The nanobody covered a mostly helical surface of an HMA domain-containing protein from Marinomonas, where hydrophobic side chains lay beside acidic ones and accessible backbone.

Target: MNLAFCHTVRLKFKQISSVDESLVMACLGQLEYVDRIHFESKKSIISFRYDASQLELDIVIDVLDALGIRLYRDSYWWRCKLAFVYYLERNIRSNARHVPHCCGKPPNGLRR

Starting nanobody: EVQLVESGGGLVQAGGSLRLSCVASGIELGNGLQAWYRQPPGNERDWVATIFEDQTNAADSVKGRFTVSRDNAKNTLYLQMNSLEPEDTATYYCWDMRARIWGQGTLVTVSS

Predicted starting complex, target first:
Amino acid sequence: MNLAFCHTVRLKFKQISSVDESLVMACLGQLEYVDRIHFESKKSIISFRYDASQLELDIVIDVLDALGIRLYRDSYWWRCKLAFVYYLERNIRSNARHVPHCCGKPPNGLRR
Amino acid sequence: EVQLVESGGGLVQAGGSLRLSCVASGIELGNGLQAWYRQPPGNERDWVATIFEDQTNAADSVKGRFTVSRDNAKNTLYLQMNSLEPEDTATYYCWDMRARIWGQGTLVTVSS
Repeated sequence: MNLAFCHTVRLKFKQISSVDESLVMACLGQLEYVDRIHFESKKSIISFRYDASQLELDIVIDVLDALGIRLYRDSYWWRCKLAFVYYLERNIRSNARHVPHCCGKPPNGLRR
Repeated sequence: EVQLVESGGGLVQAGGSLRLSCVASGIELGNGLQAWYRQPPGNERDWVATIFEDQTNAADSVKGRFTVSRDNAKNTLYLQMNSLEPEDTATYYCWDMRARIWGQGTLVTVSS
């Protein structure tokens, strides 16, 4: 897992209070590029870190969906947050592919 | 090469039953995470039912009518659909977490 391409996400889901956390950990553990999984069950939030150059957020969401854990999209705030996470993922993946071997200075080097 | 091949779809009258099969090749289903999804004509793909180890779950709209099972000797996932309604008309897909692939789908049409 390359820390340069990892980002931490905190997303809201429906009805996670009845979810077997150890079952979710076992399933997500098979993906290899996800770690630091944390449940805030009272708030229905699952947080995790993933390597965006190796894994897409959609895969994690699909696994959780297959476990009956539905992404919360009912508020504008959470839809905007989700869109921002996808935007960051796209930028990380683009940077992972387009960093030249030779002497180039990345456009966002001060923000790294 | 990993493949999932769904079969067992067809035309059935409302109130009838069907059993769908999903034969896996190139991968063993084992005790992993598998799911059935469906895509009604002109709509998005929806989760139907899931099996992981010996635990199963189903969407509220099909709970009590649809049962997912797995036969590891035949490397086959099943979906038993009872009390079919016209709203169950869709192309049904099986999905496996480790392979991260979908099958080709099998069409189920329920007439009134």

Numbering is sequential along each chain, not an antibody scheme. Initially, binder L33 and F52 leaned on the target helix carrying C27, while CDR3 covered target I59 and V63. Binder Y37 hydrogen-bonded to target D65, and binder T50 to the backbone of target A66. All structures and changes in binding here were computed, not measured. Each round mutated the baseline, the best nanobody so far.

## Round 1: CDR1 and CDR3

A35M/M97Y badly underperformed the starting design in silico. A35 had only grazed target A66, while M97 had nestled among target C27, Q30, L31 and V63. The variant could not be placed reliably, perhaps because the larger side chains crowded the interface.

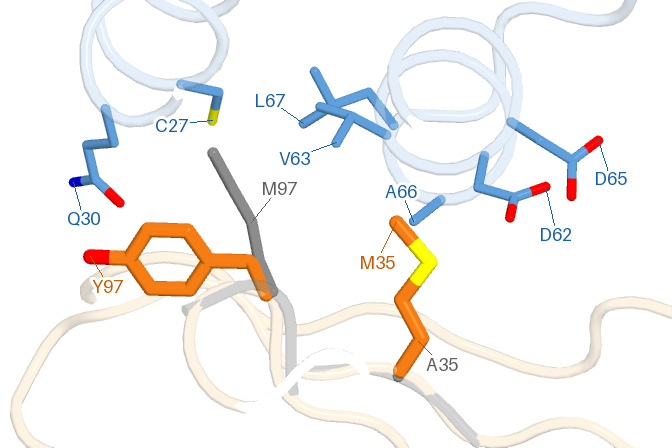
A35M/M97Y laid onto the baseline pose near target C27, V63 and A66, with old side chains gray, new ones orange and target residues blue. Each close-up shows one of several predicted models, with close polar atoms joined by dashes; the description keeps to bonds found in a majority of the models.

## Round 2: Positions 35 and 57

A35G/N57Y was predicted to diminish binding. No convincing pose emerged, although A35 had scarcely reached the target and N57, in CDR2, had no steady partner. The old contacts therefore did not explain the loss.

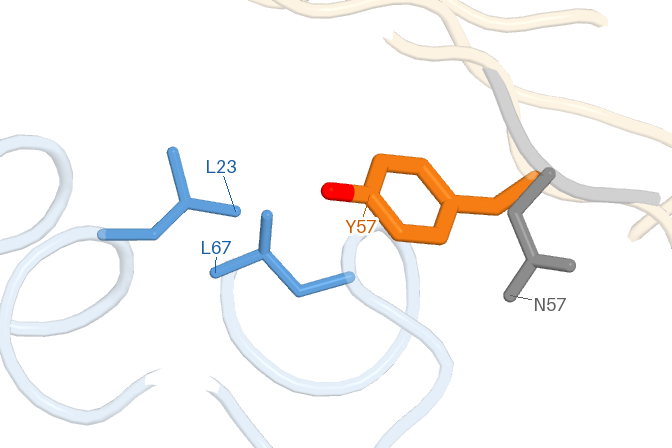
N57Y laid onto the baseline pose beside target L23 and L67.

## Round 3: Positions 33, 50 and 57

With L33M/T50D/N57I, predicted binding diminished sharply. L33 had touched target C27 and T50 had bonded to the target's A66 backbone, but the variant found no dependable pose. Burying a charged aspartate there could be costly, though that mutation was not tested alone.

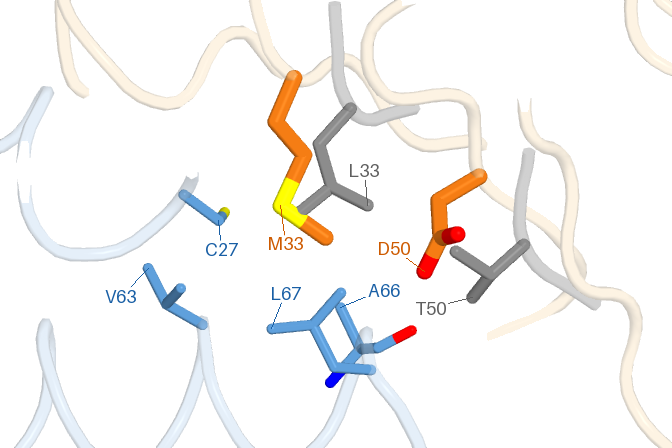
L33M/T50D with target C27, V63, A66 and L67.

## Round 4: Positions 33 and 52

L33N/F52L underperformed by a wide margin in silico, leaving the starting design as the baseline. Both original residues had rested on target C27, with F52 also covering target L23. The new pose was uncertain; a polar amide and a smaller leucine probably covered this greasy patch poorly.

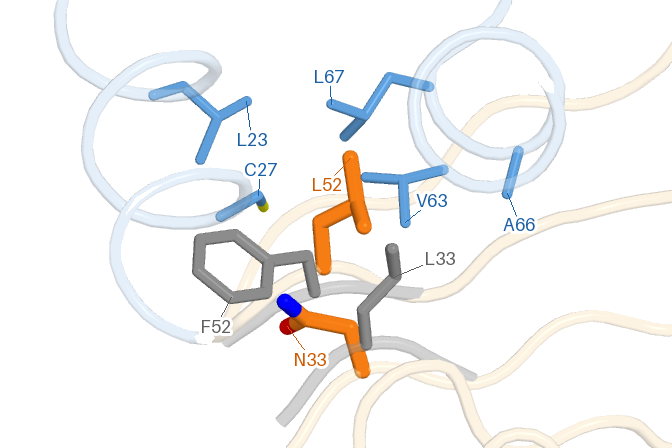
L33N/F52L laid onto the baseline pose near target L23 and C27.

## Round 5: Positions 33 and 97

L33M/M97H was predicted to boost binding greatly and became the baseline. Where leucine had reached only target C27, the longer, flexible M33 also reached V63, A66 and L67, bridging the helices. H97 kept target Q30 and V63 but released C27 and L31.

The framework engaged too: binder Y37 and W47 gained hydrogen bonds to the target's A66 backbone, and binder D46 formed a salt bridge with target R70, although binder T50 and W95 lost some packing. Methionine's reach offered a plausible explanation, but the two mutations were not separated.

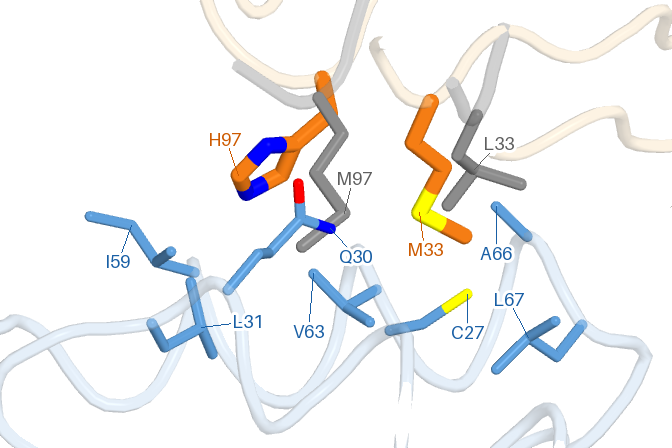
L33M/M97H with target C27, Q30, V63, A66 and L67.

## Round 6: Positions 33 and 53

M33L/E53R underperformed the new baseline in silico. Leucine held target V63 and A66 but lost C27 and L67. R53 reached target Q30, which glutamate had not, while binder H97 let go of it. This fitted a bridging role for methionine, though arginine may have contributed.

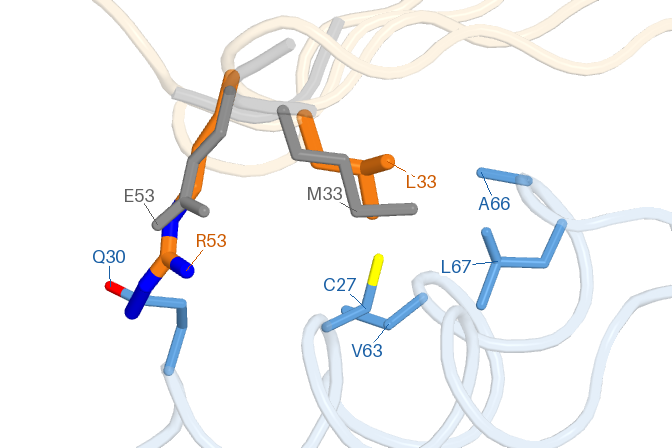
M33L/E53R with target C27, Q30, V63, A66 and L67.

## Round 7: Along CDR2

Predicted binding diminished with T50S/F52V/T56N. Serine preserved the bond to the target's A66 backbone, valine exchanged target Q30 for L23, and position 56 stayed uninvolved. Binder H97 lost target Q30, yet new hydrogen bonds appeared elsewhere, so the contacts gave no clear explanation. Losing the broad aromatic face may have mattered.

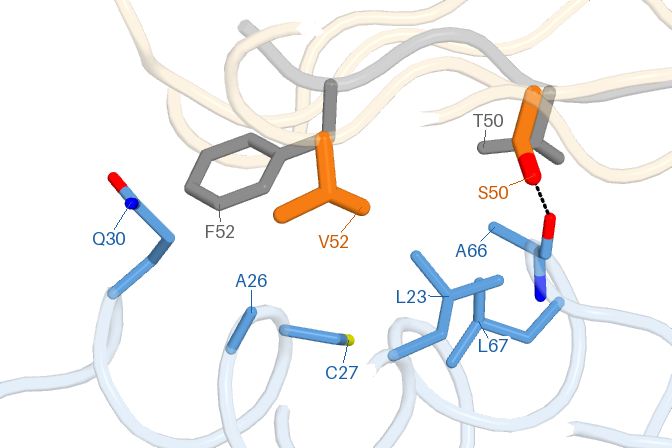
T50S/F52V with target L23, C27, Q30 and A66.

## Round 8: Positions 55 and 100

Q55D/R100N underperformed severely in silico. Q55 had touched target L23, while R100 had lain against target I59 and formed a salt bridge with D62. No reliable complex was obtained. Adding negative charge while removing positive charge probably suited this partly acidic surface poorly.

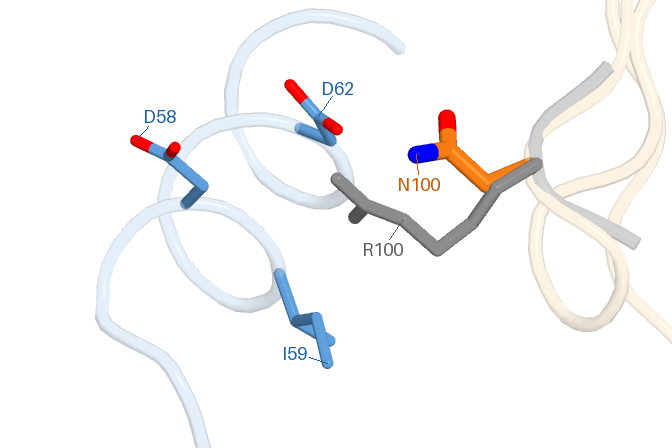
R100N laid onto the baseline pose near target D58, I59 and D62.

## Round 9: Within CDR1

M33T/A35R was expected to diminish binding greatly. The variant had no trustworthy pose. Threonine was presumably too short to span target C27 to L67 as methionine had, and arginine put bulk and charge where alanine had just brushed target A66.

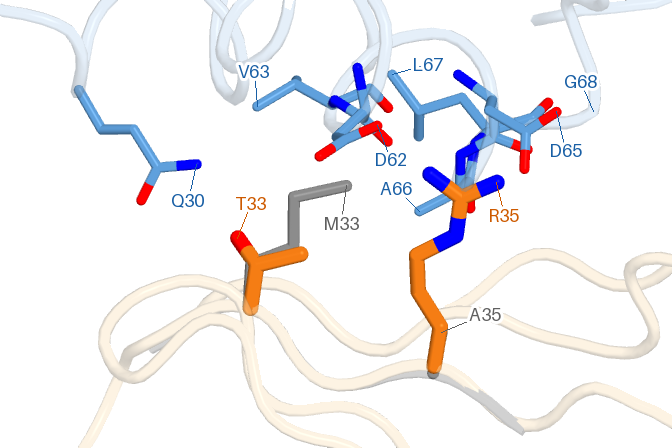
M33T/A35R laid onto the baseline pose near target V63, A66 and L67.

## Round 10: Positions 50, 52 and 100

In silico, T50Y/F52Q/R100N heavily underperformed the baseline. It replaced the threonine bonded to target A66, the ring on target A26, C27 and Q30, and the arginine paired with target D62. With the pose unresolved, no single mutation could be blamed.

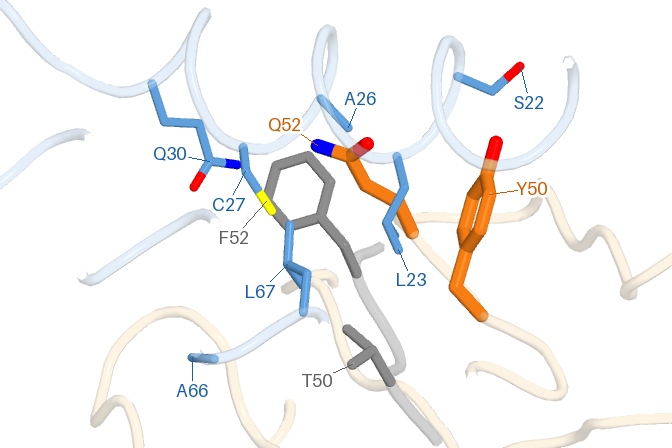
T50Y/F52Q with target A26, C27, Q30 and A66.

## Round 11: Positions 52, 56 and 57

F52Y/T56I/N57H outperformed the baseline in silico and was carried forward. Tyrosine kept the ring's contacts and added target L23. Whereas N57 had touched target L23, histidine lay against target V19 and L67 and hydrogen-bonded to the L67 backbone. I56 made no steady contact, and binder D46 lost its salt bridge to target R70. Histidine's ability both to pack and to hydrogen-bond may have helped.

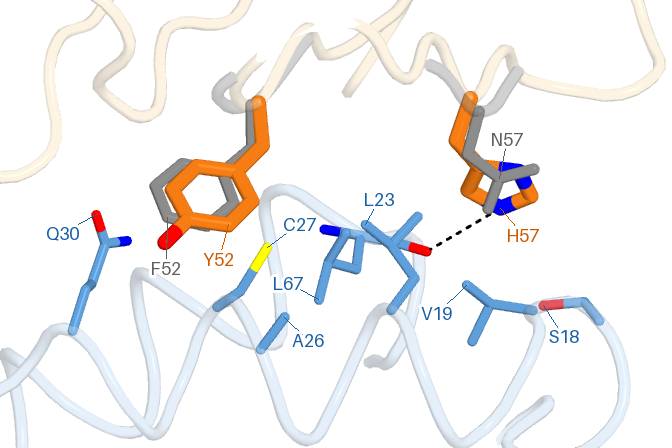
F52Y/N57H with target V19, L23, C27 and L67.

## Round 12: Positions 50 and 52

T50I/Y52I strongly diminished predicted binding. Lacking a hydroxyl, I50 touched target A66 without bonding to it, and I52 lost target L23 and A26. The nanobody shifted: its M33 slid from target A66 and L67 toward Q30, and its Y37 released target D65. A new hydrogen bond from binder E53 to target Q30 apparently did not compensate.

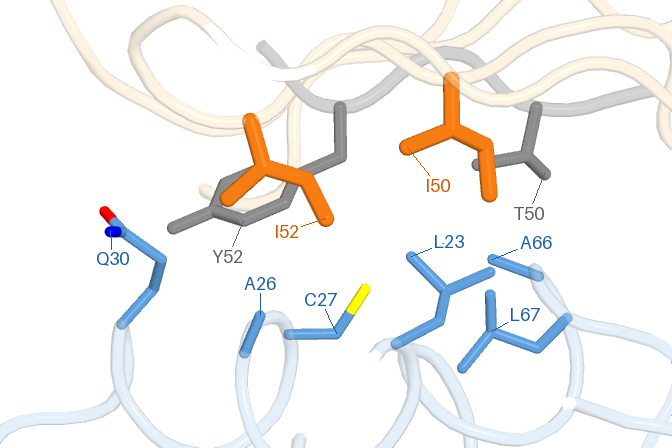
T50I/Y52I with target L23, A26, Q30 and A66.

## Round 13: Positions 50, 52 and 57

T50A/Y52N/H57F underperformed markedly in silico. The side chains bonding to the target backbone at A66 and L67 were gone, along with the ring over target C27. Any of these losses might have explained why the variant could not be positioned with confidence.

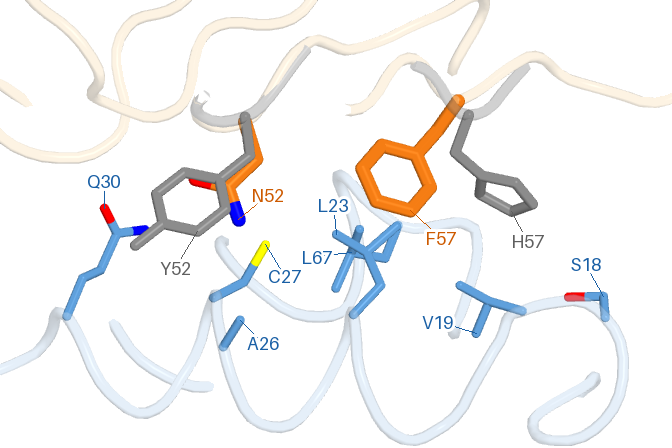
Y52N/H57F laid onto the baseline pose near target V19, C27 and L67.

## Round 14: Positions 52 and 100

For Y52R/R100Q, modelled binding was greatly diminished. Y52 had covered the target helix from L23 to Q30, and R100 had leaned on target I59. No credible pose remained, possibly because a charged arginine fitted the ring's largely nonpolar seat poorly.

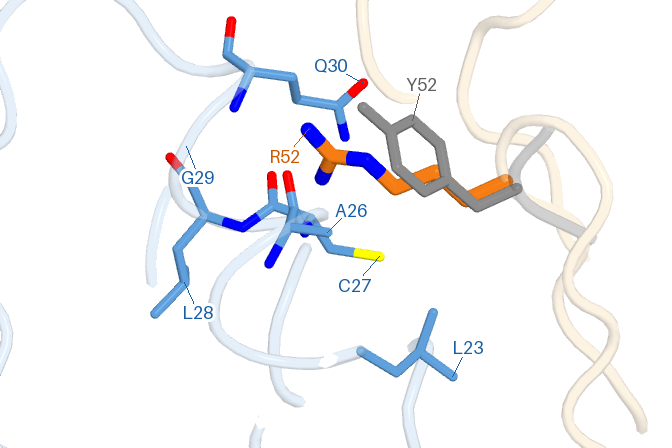
Y52R laid onto the baseline pose near target L23, A26, C27 and Q30.

## Round 15: Positions 52 and 97

Y52F/H97Q boosted predicted binding and became the baseline. Phenylalanine kept target A26, C27 and Q30 but gave up L23, while glutamine touched target V63 in place of histidine's Q30. These modest exchanges did not clearly explain the gain.

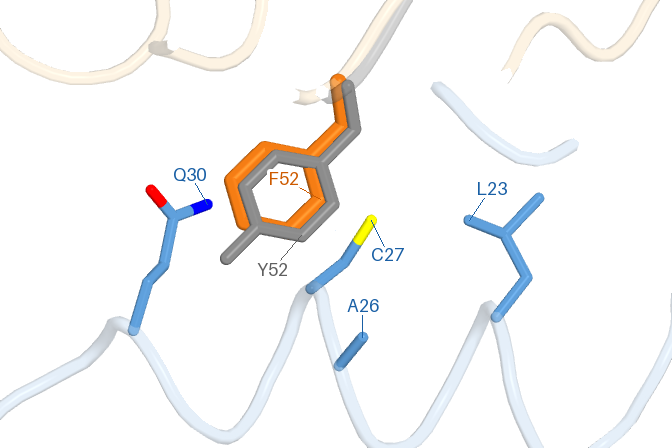
Y52F with target L23, A26, C27 and Q30.

## Round 16: Positions 35, 52 and 55

A35P/F52L/Q55K greatly underperformed in silico. Proline pressed on target A66, leucine retained the ring's partners, and lysine lost glutamine's contact with target L23. Binder H57 left target V19, binder W95 left target A66, and binder R100 switched its salt bridge from target E56 to D62. Proline may have strained the strand, or leucine filled its site less well.

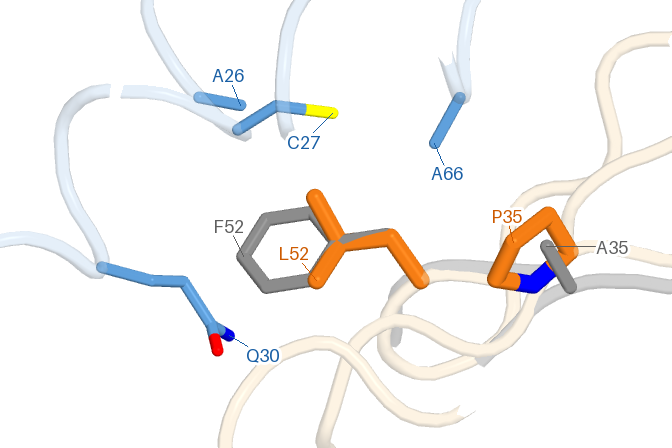
A35P/F52L with target A26, C27, Q30 and A66.

## What the predictions favored

The best design came from round 15. It carried L33M/T56I/N57H/M97Q and far outperformed the start in silico, with a confidently modelled interface.

Final nanobody: EVQLVESGGGLVQAGGSLRLSCVASGIELGNGMQAWYRQPPGNERDWVATIFEDQIHAADSVKGRFTVSRDNAKNTLYLQMNSLEPEDTATYYCWDQRARIWGQGTLVTVSS

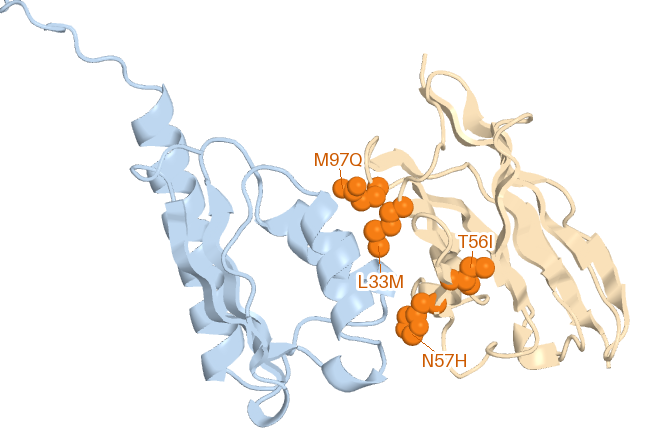
The final complex, with the target pale blue, the binder pale orange and side chains differing from the start as orange spheres.

The predictions favored hydrophobic cover across the target's helices: a flexible methionine at binder position 33, spanning target C27 to L67, and phenylalanine or tyrosine at binder position 52. They also favored hydrogen bonds to the target backbone, from binder Y37, W47 and T50 to A66 and from binder H57 to L67. In CDR3, the best design placed W95 over target D62 and A66, a moderately sized glutamine at 97 against target V63, and a positive R100 beside the target's acidic residues.

Variants fared worse whenever they removed the ring at binder position 52 or replaced binder A35, T50 or R100. Those mutations always came with others, so they are best read as likely liabilities, particularly where they add bulk or charge next to target A66.